# Fitting a nanobody to the helix and strand edge of a thioesterase

How do you cover a patch of exposed leucines without stranding the polar groups around it? That is the problem at this site on a thioesterase domain-containing protein from Alphaproteobacteria. A helix and a neighboring strand present hydrophobic side chains among hydroxyls, charges and backbone groups, all of which give up water when a binder arrives.

Target sequence: MSPSEPSPPRPRPRSRAEFAAFIEVSTRWSDNDAYGHMNNAAYYTFFDTAVTSWLLQQGLPTSPGETLLFVAETGCRYFSEIGFPDRVTVGLRIARLGSSSIAYDIALFRNEDDIAAAEGVFVHVHVSAETRRPVPLPDGLRAILERIVR

Starting nanobody (VHH): ELQLVESGGGLVQAGGSLTVSCAASGRTSSIYVMGWSRQAPGKERELVAGILRDGTTVYADSVKGRFTISRDNAKNTLYLQMNSLKPEDTAMYYCAAMIDRGGGHTLALEFDYWGQGTQVTVSG

The two are predicted to dock like this:
């Protein structure tokens, strides 16, 4: 390897200590691919489930009305294998709050492991249900999200 | 159209147990989340427990370890088993449901359907 040309940094898996909220999710036999590993589509379902579950735990503390959270971006990076019957703990934190957007950092921890097996990005945009145009995050929701900014 | 009907509330001594039920009827296949919220006199309504379509459960910190939410999909019935009840658990308990609005690409910020509630009273 040439010492004069550094490789791009590899992302390093994060530990549980780097996250602020945790949701437990069970794996299912049907989540596995033919090789006994969790298929890629299941990871995104875990992201949605974890974010929804956390918001529910906070009581969905927003103004009632005709607005929605729209998923504008998702992505996943894999570090090690997960598969049924592993237990999965999803770690969440807020990476960035915009006027209308919420960027989450998400990590999947297998069983009792302290280091993430997978990490994701997940972006919600707050929109009018009617027009689908961005609208500001309600103050109540912003206050709750600020508790898990890291 | 979705309808939710609670039952099983009542008077119970502190330390006791009670199960409340919620029968769902109508367009139950569209449900993404079901949950239990409670409202004590003079307090805001708060989510107590929820269960997602995939079976994932959530609990308020005040009830975790004492309450268990479950659902019988064949009967379209939601349950809340409440153990180690305390006087502060006294409230009207409401069943609620959120419908799926886009296969996980959108999330409503409130429950779409509510039952009429069932009263739970815990005496010391």
């Amino acid at each position: 390897m040439s010492p004069s040309e550094p490789s791009p940094p590899r992302p390093r898996p994060r530990s549980r200590a780097e996250f602020a909220a945790f949701i437990e999710v069970s794996t299912r036999w049907s989540d596995n691919d033919a090789y006994g590993h969790m298929n890629n589509a299941a990871y995104y379902t875990f992201f949605d489930t974890a974010v929804t579950s956390w918001l529910l735990q906070q009581g969905l503390p927003t103004s009632p009305g005709e607005t929605l959270l729209f998923v504008a971006e998702t992505g996943c990076r894999y570090f090690s294998e997960i598969g049924f019957p592993d237990r999965v703990t999803v770690g969440l934190r807020i990476a960035r709050l915009g006027s209308s957007s919420i960027a989450y950092d998400i990590a999947l921890f297998r069983n009792e492991d302290d280091i993430a097996a997978a990490e994701g990005v997940f972006v919600h945009v707050h929109v009018s249900a009617e027009t689908r145009r961005p609208v500001p995050l309600p103050d109540g929701l912003r206050a709750i999200l600020e508790r898990i900014v890291r | 159209e979705l309808q939710l009907v609670e039952s099983g509330g009542g008077l119970v001594q502190a330390g006791g147990s009670l199960t409340v039920s919620c029968a769902a009827s109508g367009r139950t296949s569209s449900i993404y989340v079901m949950g239990w919220s409670r409202q004590a006199p003079g307090k805001e309504r708060e989510l107590v427990a929820g269960i997602l379509r995939d079976g994932t459960t959530v609990y308020a910190d005040s009830v975790k370890g004492r309450f268990t939410i479950s659902r019988d999909n064949a009967k379209n019935t939601l349950y809340l088993q409440m153990n180690s009840l305390k006087p502060e658990d006294t409230a009207m308990y409401y069943c609620a449901a959120m419908i799926d609005r886009g296969g996980g690409h959108t999330l409503a910020l409130e429950f779409d359907y509510w039952g009429q509630g069932t009263q739970v009273t815990v005496s010391g």

Every verdict on binding here comes from a prediction, and the structures too are computed rather than measured. Numbering runs sequentially along each chain and follows no antibody scheme.

In the starting model, the binder's CDR1 and CDR2 lie against the target helix carrying Thr49, Thr52, Ser53 and Leu56. CDR3 runs along the target strand, forming backbone hydrogen bonds with Leu69 and Val71. Each variant is built on the current lead, meaning the best design so far, and is compared with it.

## CDR3 along the strand edge

L107H changes a CDR3 leucine that holds target Leu69 in two ways, through a backbone hydrogen bond and through side-chain contact. Predicted affinity is lower. His107 keeps the hydrogen bond but loses the nonpolar contact, the pose shifts, and binder His105 no longer pairs with target Val71. The leucine probably helps seat the loop in a way that a more polar imidazole cannot.

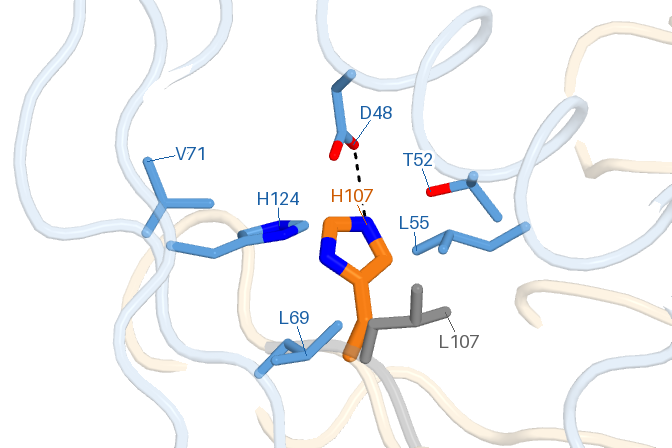
L107H near target Thr52, Leu69 and Val71, with the old side chain in gray, the new one in orange and target residues in blue. Throughout, dashed lines are the polar contacts of just the one model drawn; the text goes by what most predictions agree on, which may be fewer bonds.

Two residues along, L109F replaces another CDR3 leucine that rests against target Leu69. This edit is expected to reduce affinity. Phe109 still meets Leu69 and also reaches target Leu60, while binder His105 gains contact with target Val71. Those added contacts don't explain the result, although a rigid ring may fit this space less comfortably than leucine.

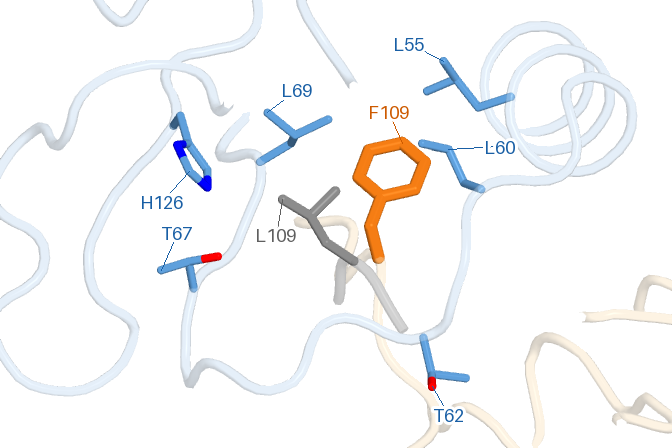
L109F among target Leu55, Leu60, Leu69 and His126.

## CDR1 and CDR2 on the helix

In CDR2, L52P puts proline in place of a leucine lying across target Thr49 and Thr52. The predicted effect is negative, so the starting design remains the current lead. The variant cannot be placed reliably on the target, which leaves no new contacts to interpret. Proline lacks a backbone NH and restricts the chain, so it may distort CDR2 as well as shortening the side chain's reach.

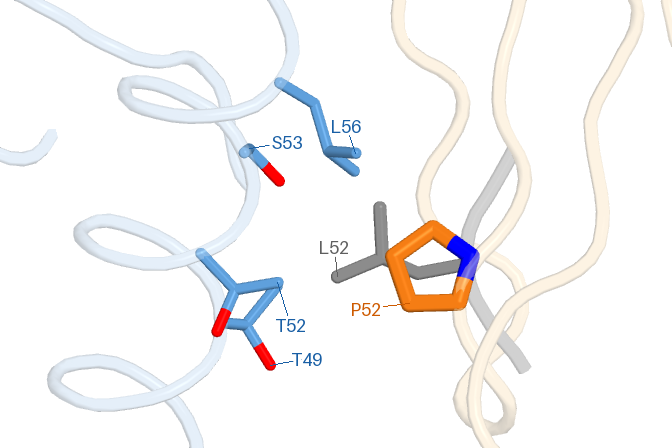
L52P with target Thr49, Thr52, Ser53 and Leu56.

Y32K alters a CDR1 tyrosine that leans on target Thr52 and hydrogen bonds to it. The edit is predicted to boost binding, and this variant becomes the current lead. Lys32 forms a salt bridge with target Asp48, and the backbone of binder Gly104 picks up a hydrogen bond to target Tyr44. The likely benefit is that a long, flexible cation gives the helix carboxylate a partner that tyrosine did not provide.

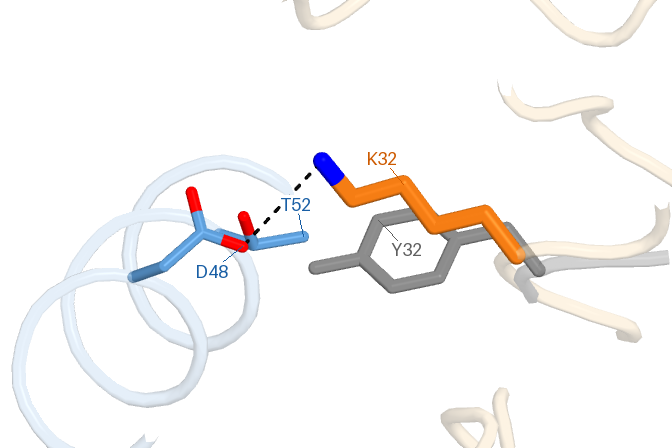
Y32K beside target Asp48 and Thr52.

Y59L changes a CDR2 tyrosine that only grazes target Gln57. Predicted affinity is about the same, and the edit is not carried forward. Leu59 is just as marginal a neighbor of Gln57, which suggests that this position is too peripheral for the swap to matter.

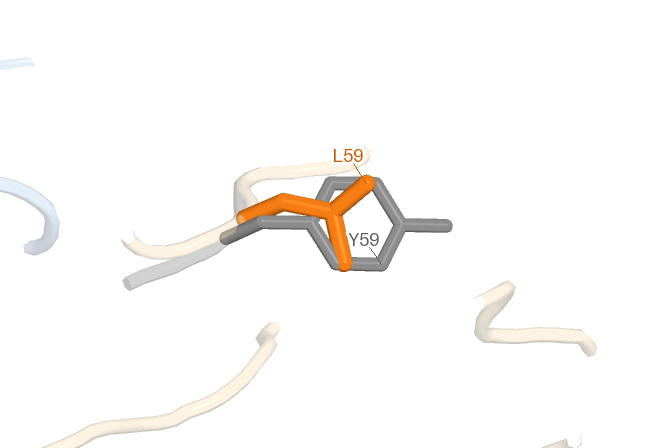
Y59L, with no target residue close enough to be drawn.

## Between the strand and the helix

L109W puts the largest aromatic side chain where the CDR3 leucine touches target Leu69. The variant is expected to be a weaker binder. Trp109 contacts target Leu60, Leu69 and Pro138 and hydrogen bonds to target Thr67, while the bond from binder Gly104 to target Tyr44 disappears. As with phenylalanine, touching more of the target brings no predicted benefit, perhaps because the loop must adjust to house the ring.

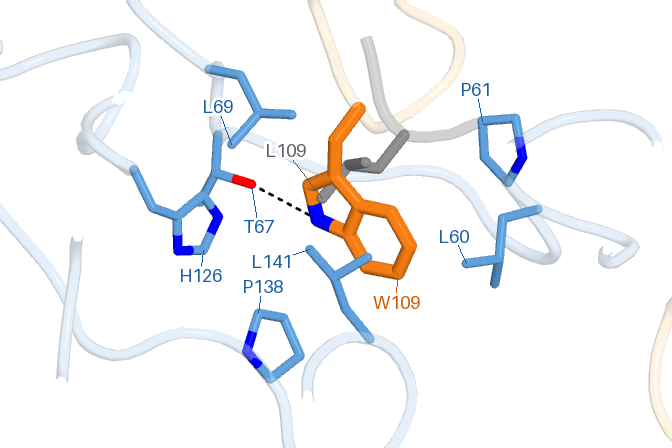
L109W surrounded by target Leu60, Thr67, Leu69, His126 and Pro138.

L52F introduces a ring at the CDR2 leucine covering target Thr49 and Thr52. The predicted effect is roughly neutral, and the current lead stays. The nanobody adopts a different pose, however, with Phe52 against target Ala143, Ile144 and Arg147. Because the comparison involves another binding arrangement, it doesn't show that phenylalanine can stand in for leucine on the original helix.

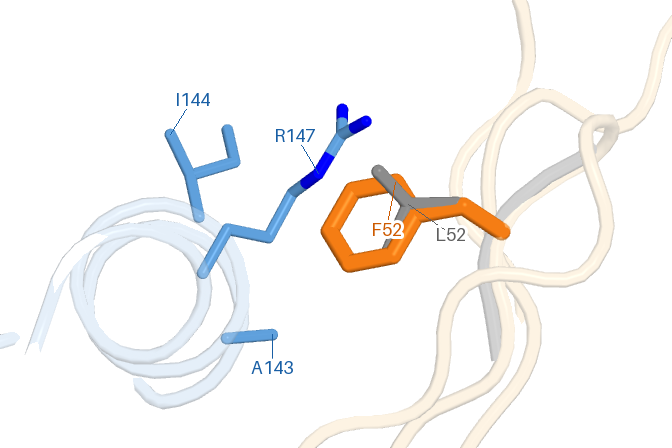
L52F near target Ala143, Ile144 and Arg147, with the old binder overlaid on the new pose.

K32H exchanges the CDR1 lysine, and with it the partner of target Asp48, for histidine. This is predicted to diminish binding. His32 makes only a glancing contact with target Thr52, and both the salt bridge and the bond from binder Gly104 to target Tyr44 are gone. Histidine is shorter and mostly uncharged at neutral pH, so it probably lacks both the reach and the charge for this job.

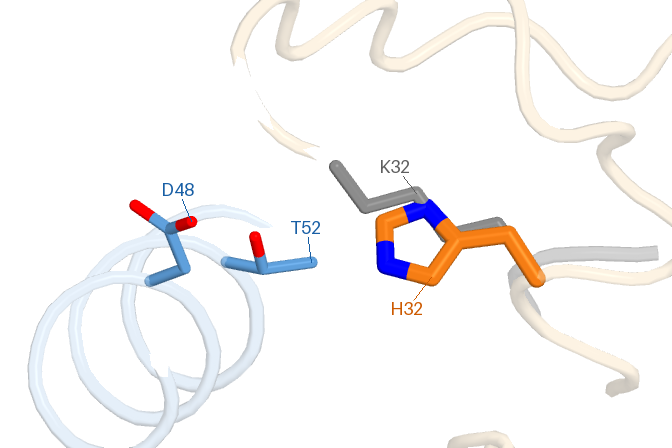
K32H next to target Asp48 and Thr52.

L107M edits the CDR3 leucine that, in the current lead, touches target Thr52 and Leu69 while pairing with the Leu69 backbone. Affinity is expected to be essentially unchanged, so leucine is retained. Met107 preserves the backbone bond and the Thr52 contact, and its side chain meets target Leu55 instead of Leu69. Set beside L107H, this suggests that the position tolerates some change of shape if the side chain stays nonpolar.

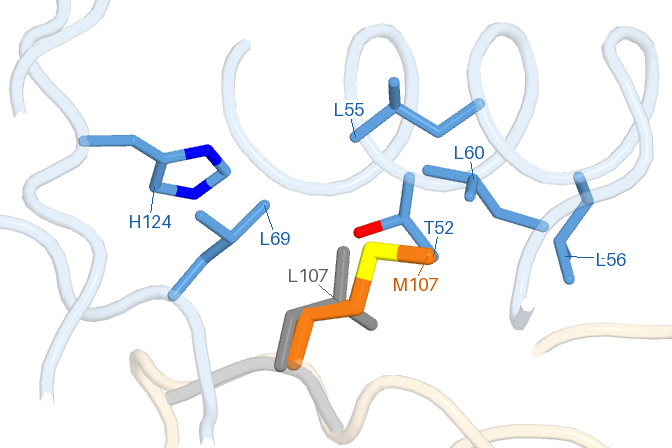
L107M among target Thr52, Leu55, Leu56 and Leu69.

## Along the helix face

V58I adds one carbon to a CDR2 valine that sits against target Ser53, Leu56 and Gln57. Predicted affinity holds about level, and the current lead is unchanged. Ile58 touches the same residues, so the extra carbon presumably buries little additional surface.

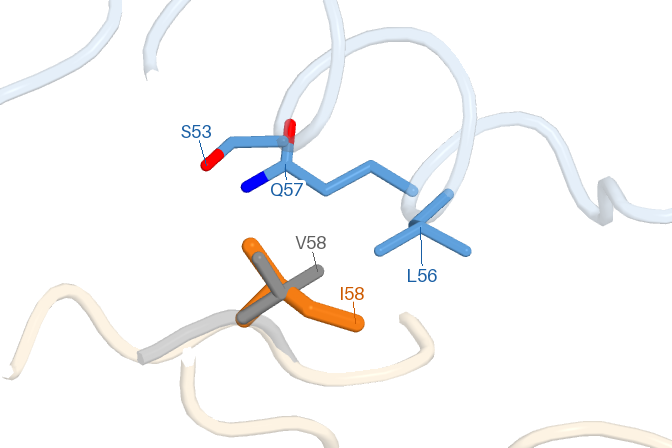
V58I facing target Ser53, Leu56 and Gln57.

V58L enlarges the same valine, over the same helix residues, and moves its branch point outward. Here too the predicted effect is neutral, and valine stays. Leu58 keeps the contacts with target Ser53, Leu56 and Gln57, and binder Leu109 gains one with target Leu60. The similar results for these aliphatic residues point to a forgiving surface with room to spare.

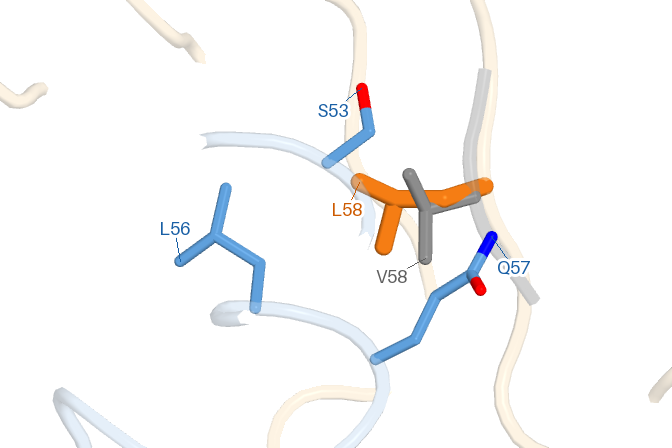
V58L facing target Ser53, Leu56 and Gln57.

K32N places a short, neutral amide where the CDR1 lysine bridges to target Asp48. Predicted affinity is lower. Asn32 finds no consistent partner, and hydrogen bonds are lost from binder Gly104 to target Tyr44 and from binder Glu110 to the backbone of target Gly65. Together with tyrosine and histidine, asparagine suggests that hydrogen-bonding ability alone cannot match lysine's length and positive charge.

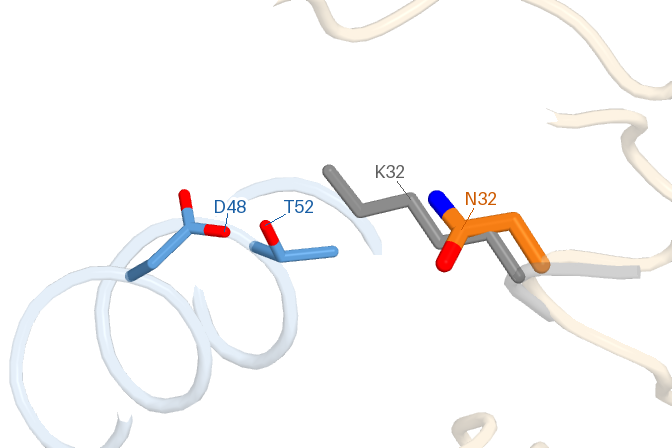
K32N with target Asp48 and Thr52.

## CDR3 at either end of the strand

H105G removes the side chain from a CDR3 histidine whose backbone pairs with target Val71. The variant is expected to be a stronger binder and becomes the current lead, now Y32K/H105G. The Gly105 backbone hydrogen bonds to target His124 instead. Glycine may allow a loop conformation that is awkward for a residue with a side chain. The bonds from binder Gly104 to target Tyr44 and from binder Glu110 to target Gly65 vanish here too, so their loss alone is a poor explanation for the earlier setbacks.

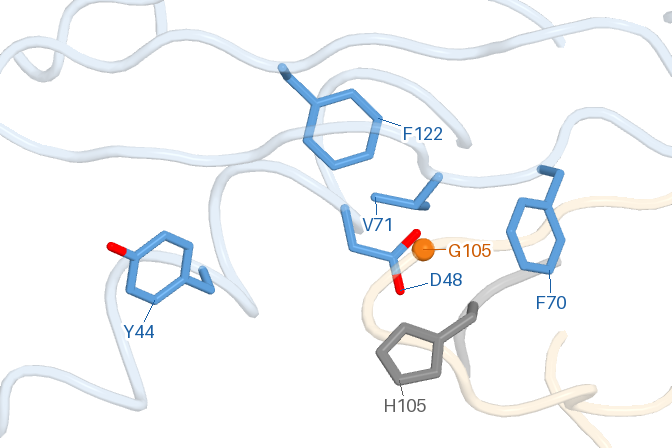
H105G near target Tyr44, Asp48, Phe70, Val71 and Phe122.

E110K reverses the charge of a CDR3 glutamate that now only skims the target loop at Thr62, Ser63 and Gly65. The predicted effect is positive, making Y32K/H105G/E110K the current lead. Lys110 forms a salt bridge with target Glu66. The edit probably helps by turning a loosely engaged acid near another acid into a complementary pair.

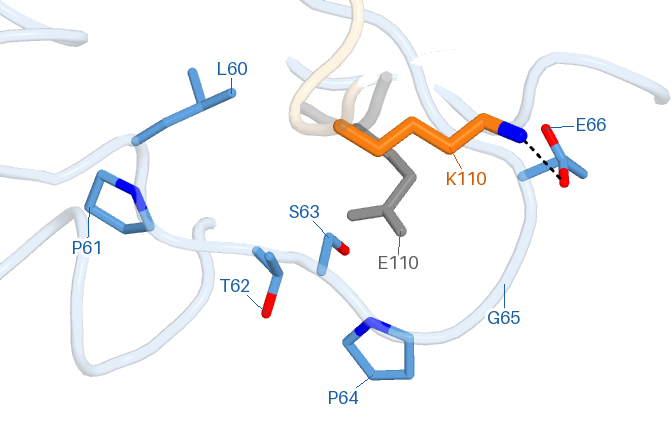
E110K alongside the target loop from Leu60 to Glu66.

## CDR3 over the target's leucines

M98F changes a methionine near the base of CDR3 that contacts target Leu60. It is expected to reduce affinity. Phe98 reaches both Leu56 and Leu60 on the target, but binder Phe111 loses its own contact with Leu56. Binder Lys32 also comes away from target Thr52, and the side chain of binder Leu107 from target Leu69. The ring seems to compete for surface that is already covered, unsettling its neighbors.

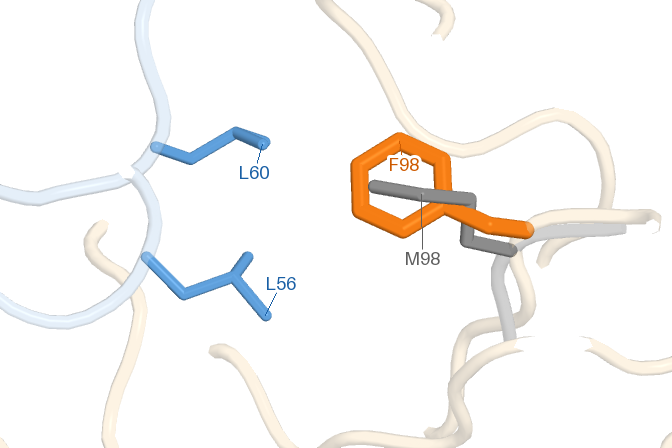
M98F beside target Leu56 and Leu60.

L109N substitutes an amide of similar size for the CDR3 leucine, which in the current lead nestles among target Leu69, His126, Pro138 and Leu141. Predicted affinity is far lower. Asn109 hydrogen bonds to the backbone and side chain of target Thr67 but leaves that pocket. Binder Met98 and Leu107 lose their nonpolar contacts with target Leu60 and Leu69, respectively, and the salt bridge from binder Lys110 breaks. The new hydrogen bonds, which largely replace bonds to water, apparently cannot repay the lost hydrophobic burial.

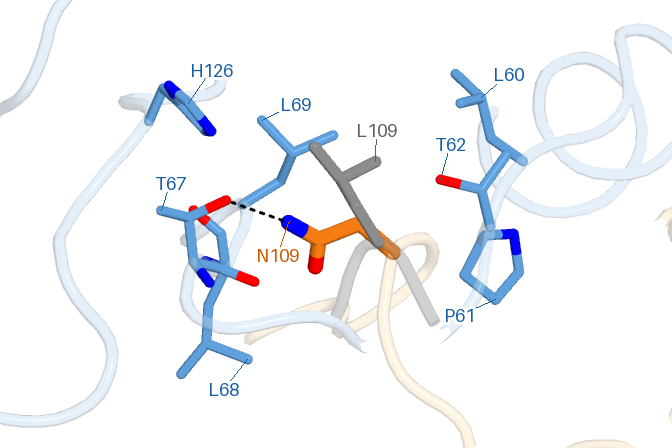
L109N with target Leu60, Thr67, Leu69 and His126.

L109Y puts tyrosine in place of that same pocket-filling leucine. This is predicted to diminish binding sharply. The pose shifts, and Tyr109 lies against target Thr52, Leu55, Leu60 and Pro61, hydrogen bonding to the backbones of target Leu56 and Leu60. Binder Phe111 gains target Pro61, but binder Thr56, Met98 and Gly105 lose their respective partners, target Thr49, Leu60 and His124. Every aromatic tried here trails leucine, which suggests that shape matters along with hydrophobicity.

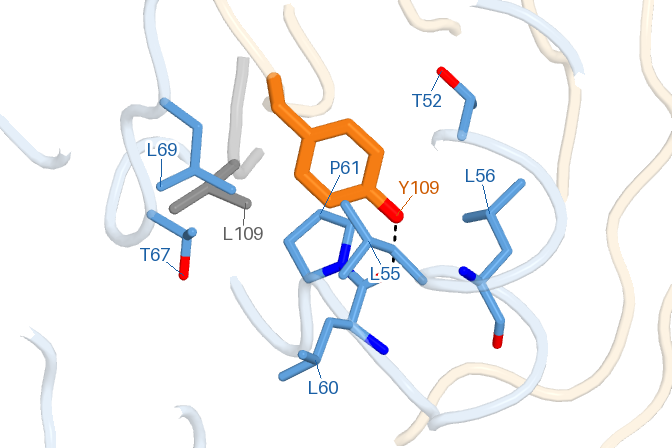
L109Y near target Thr52, Leu55, Leu56, Leu60 and Pro61, with the old binder overlaid on the new pose.

A108W enlarges a CDR3 alanine that is only in light contact with target Leu60, Thr67 and Leu68. The predicted effect is strongly negative. Trp108 settles against target Leu68 and Ala129, while binder Arg101 loses its contact with Leu68. Binder Lys32 and Met98 also part from target Thr52 and Leu60, respectively. A plausible reading is that the indole displaces Arg101 and disturbs the seating of the loop, so a lightly contacting residue need not mark free space.

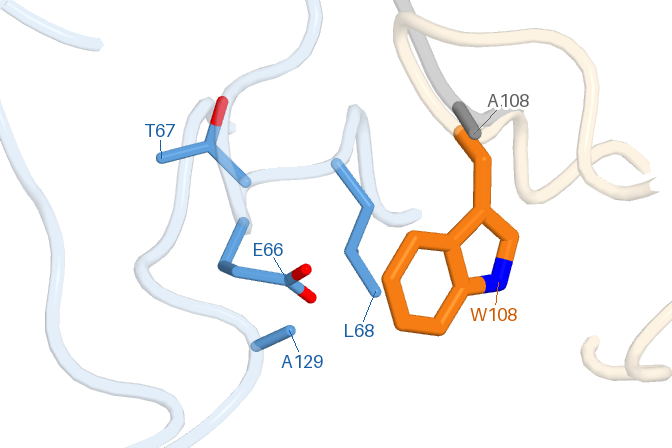
A108W next to target Glu66, Thr67, Leu68 and Ala129.

## The whole interface

The best design overall is Y32K/H105G/E110K. Its predicted affinity is far higher than that of the starting nanobody, and its interface is modelled with confidence.

Final sequence: ELQLVESGGGLVQAGGSLTVSCAASGRTSSIKVMGWSRQAPGKERELVAGILRDGTTVYADSVKGRFTISRDNAKNTLYLQMNSLKPEDTAMYYCAAMIDRGGGGTLALKFDYWGQGTQVTVSG

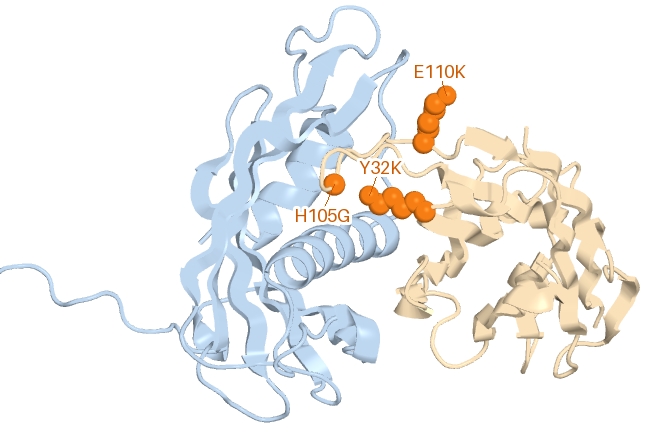
The final complex, with the target in pale blue, the binder in pale orange and the side chains that differ from the start as orange spheres.

For this target, the predictions favor a closely fitted nonpolar center. Binder Leu109 occupies the pocket formed by target Leu69, His126, Pro138 and Leu141, and outperforms every replacement tried. Binder position 107 pairs with the backbone of target Leu69 and does equally well as leucine or methionine. Binder Val33, Leu47, Val58 and Phe111 gather around target Leu56, with isoleucine or leucine also accepted at 58. Binder Leu52 and Thr56 cover target Thr49, binder Met98 meets target Leu60, and binder Arg101 and Thr106 rest on target Leu68.

Around that center, the predictions favor lysines at binder positions 32 and 110, opposite target Asp48 and Glu66, and glycine at binder position 105, whose backbone reaches target His124. On the binder, they disfavor shorter, neutral replacements for Lys32, proline at 52, histidine at 107, asparagine at 109, and the aromatic rings tried at 98, 108 and 109. Those rings all find new contacts while predicted affinity falls, so judge a larger side chain by what happens across the whole interface.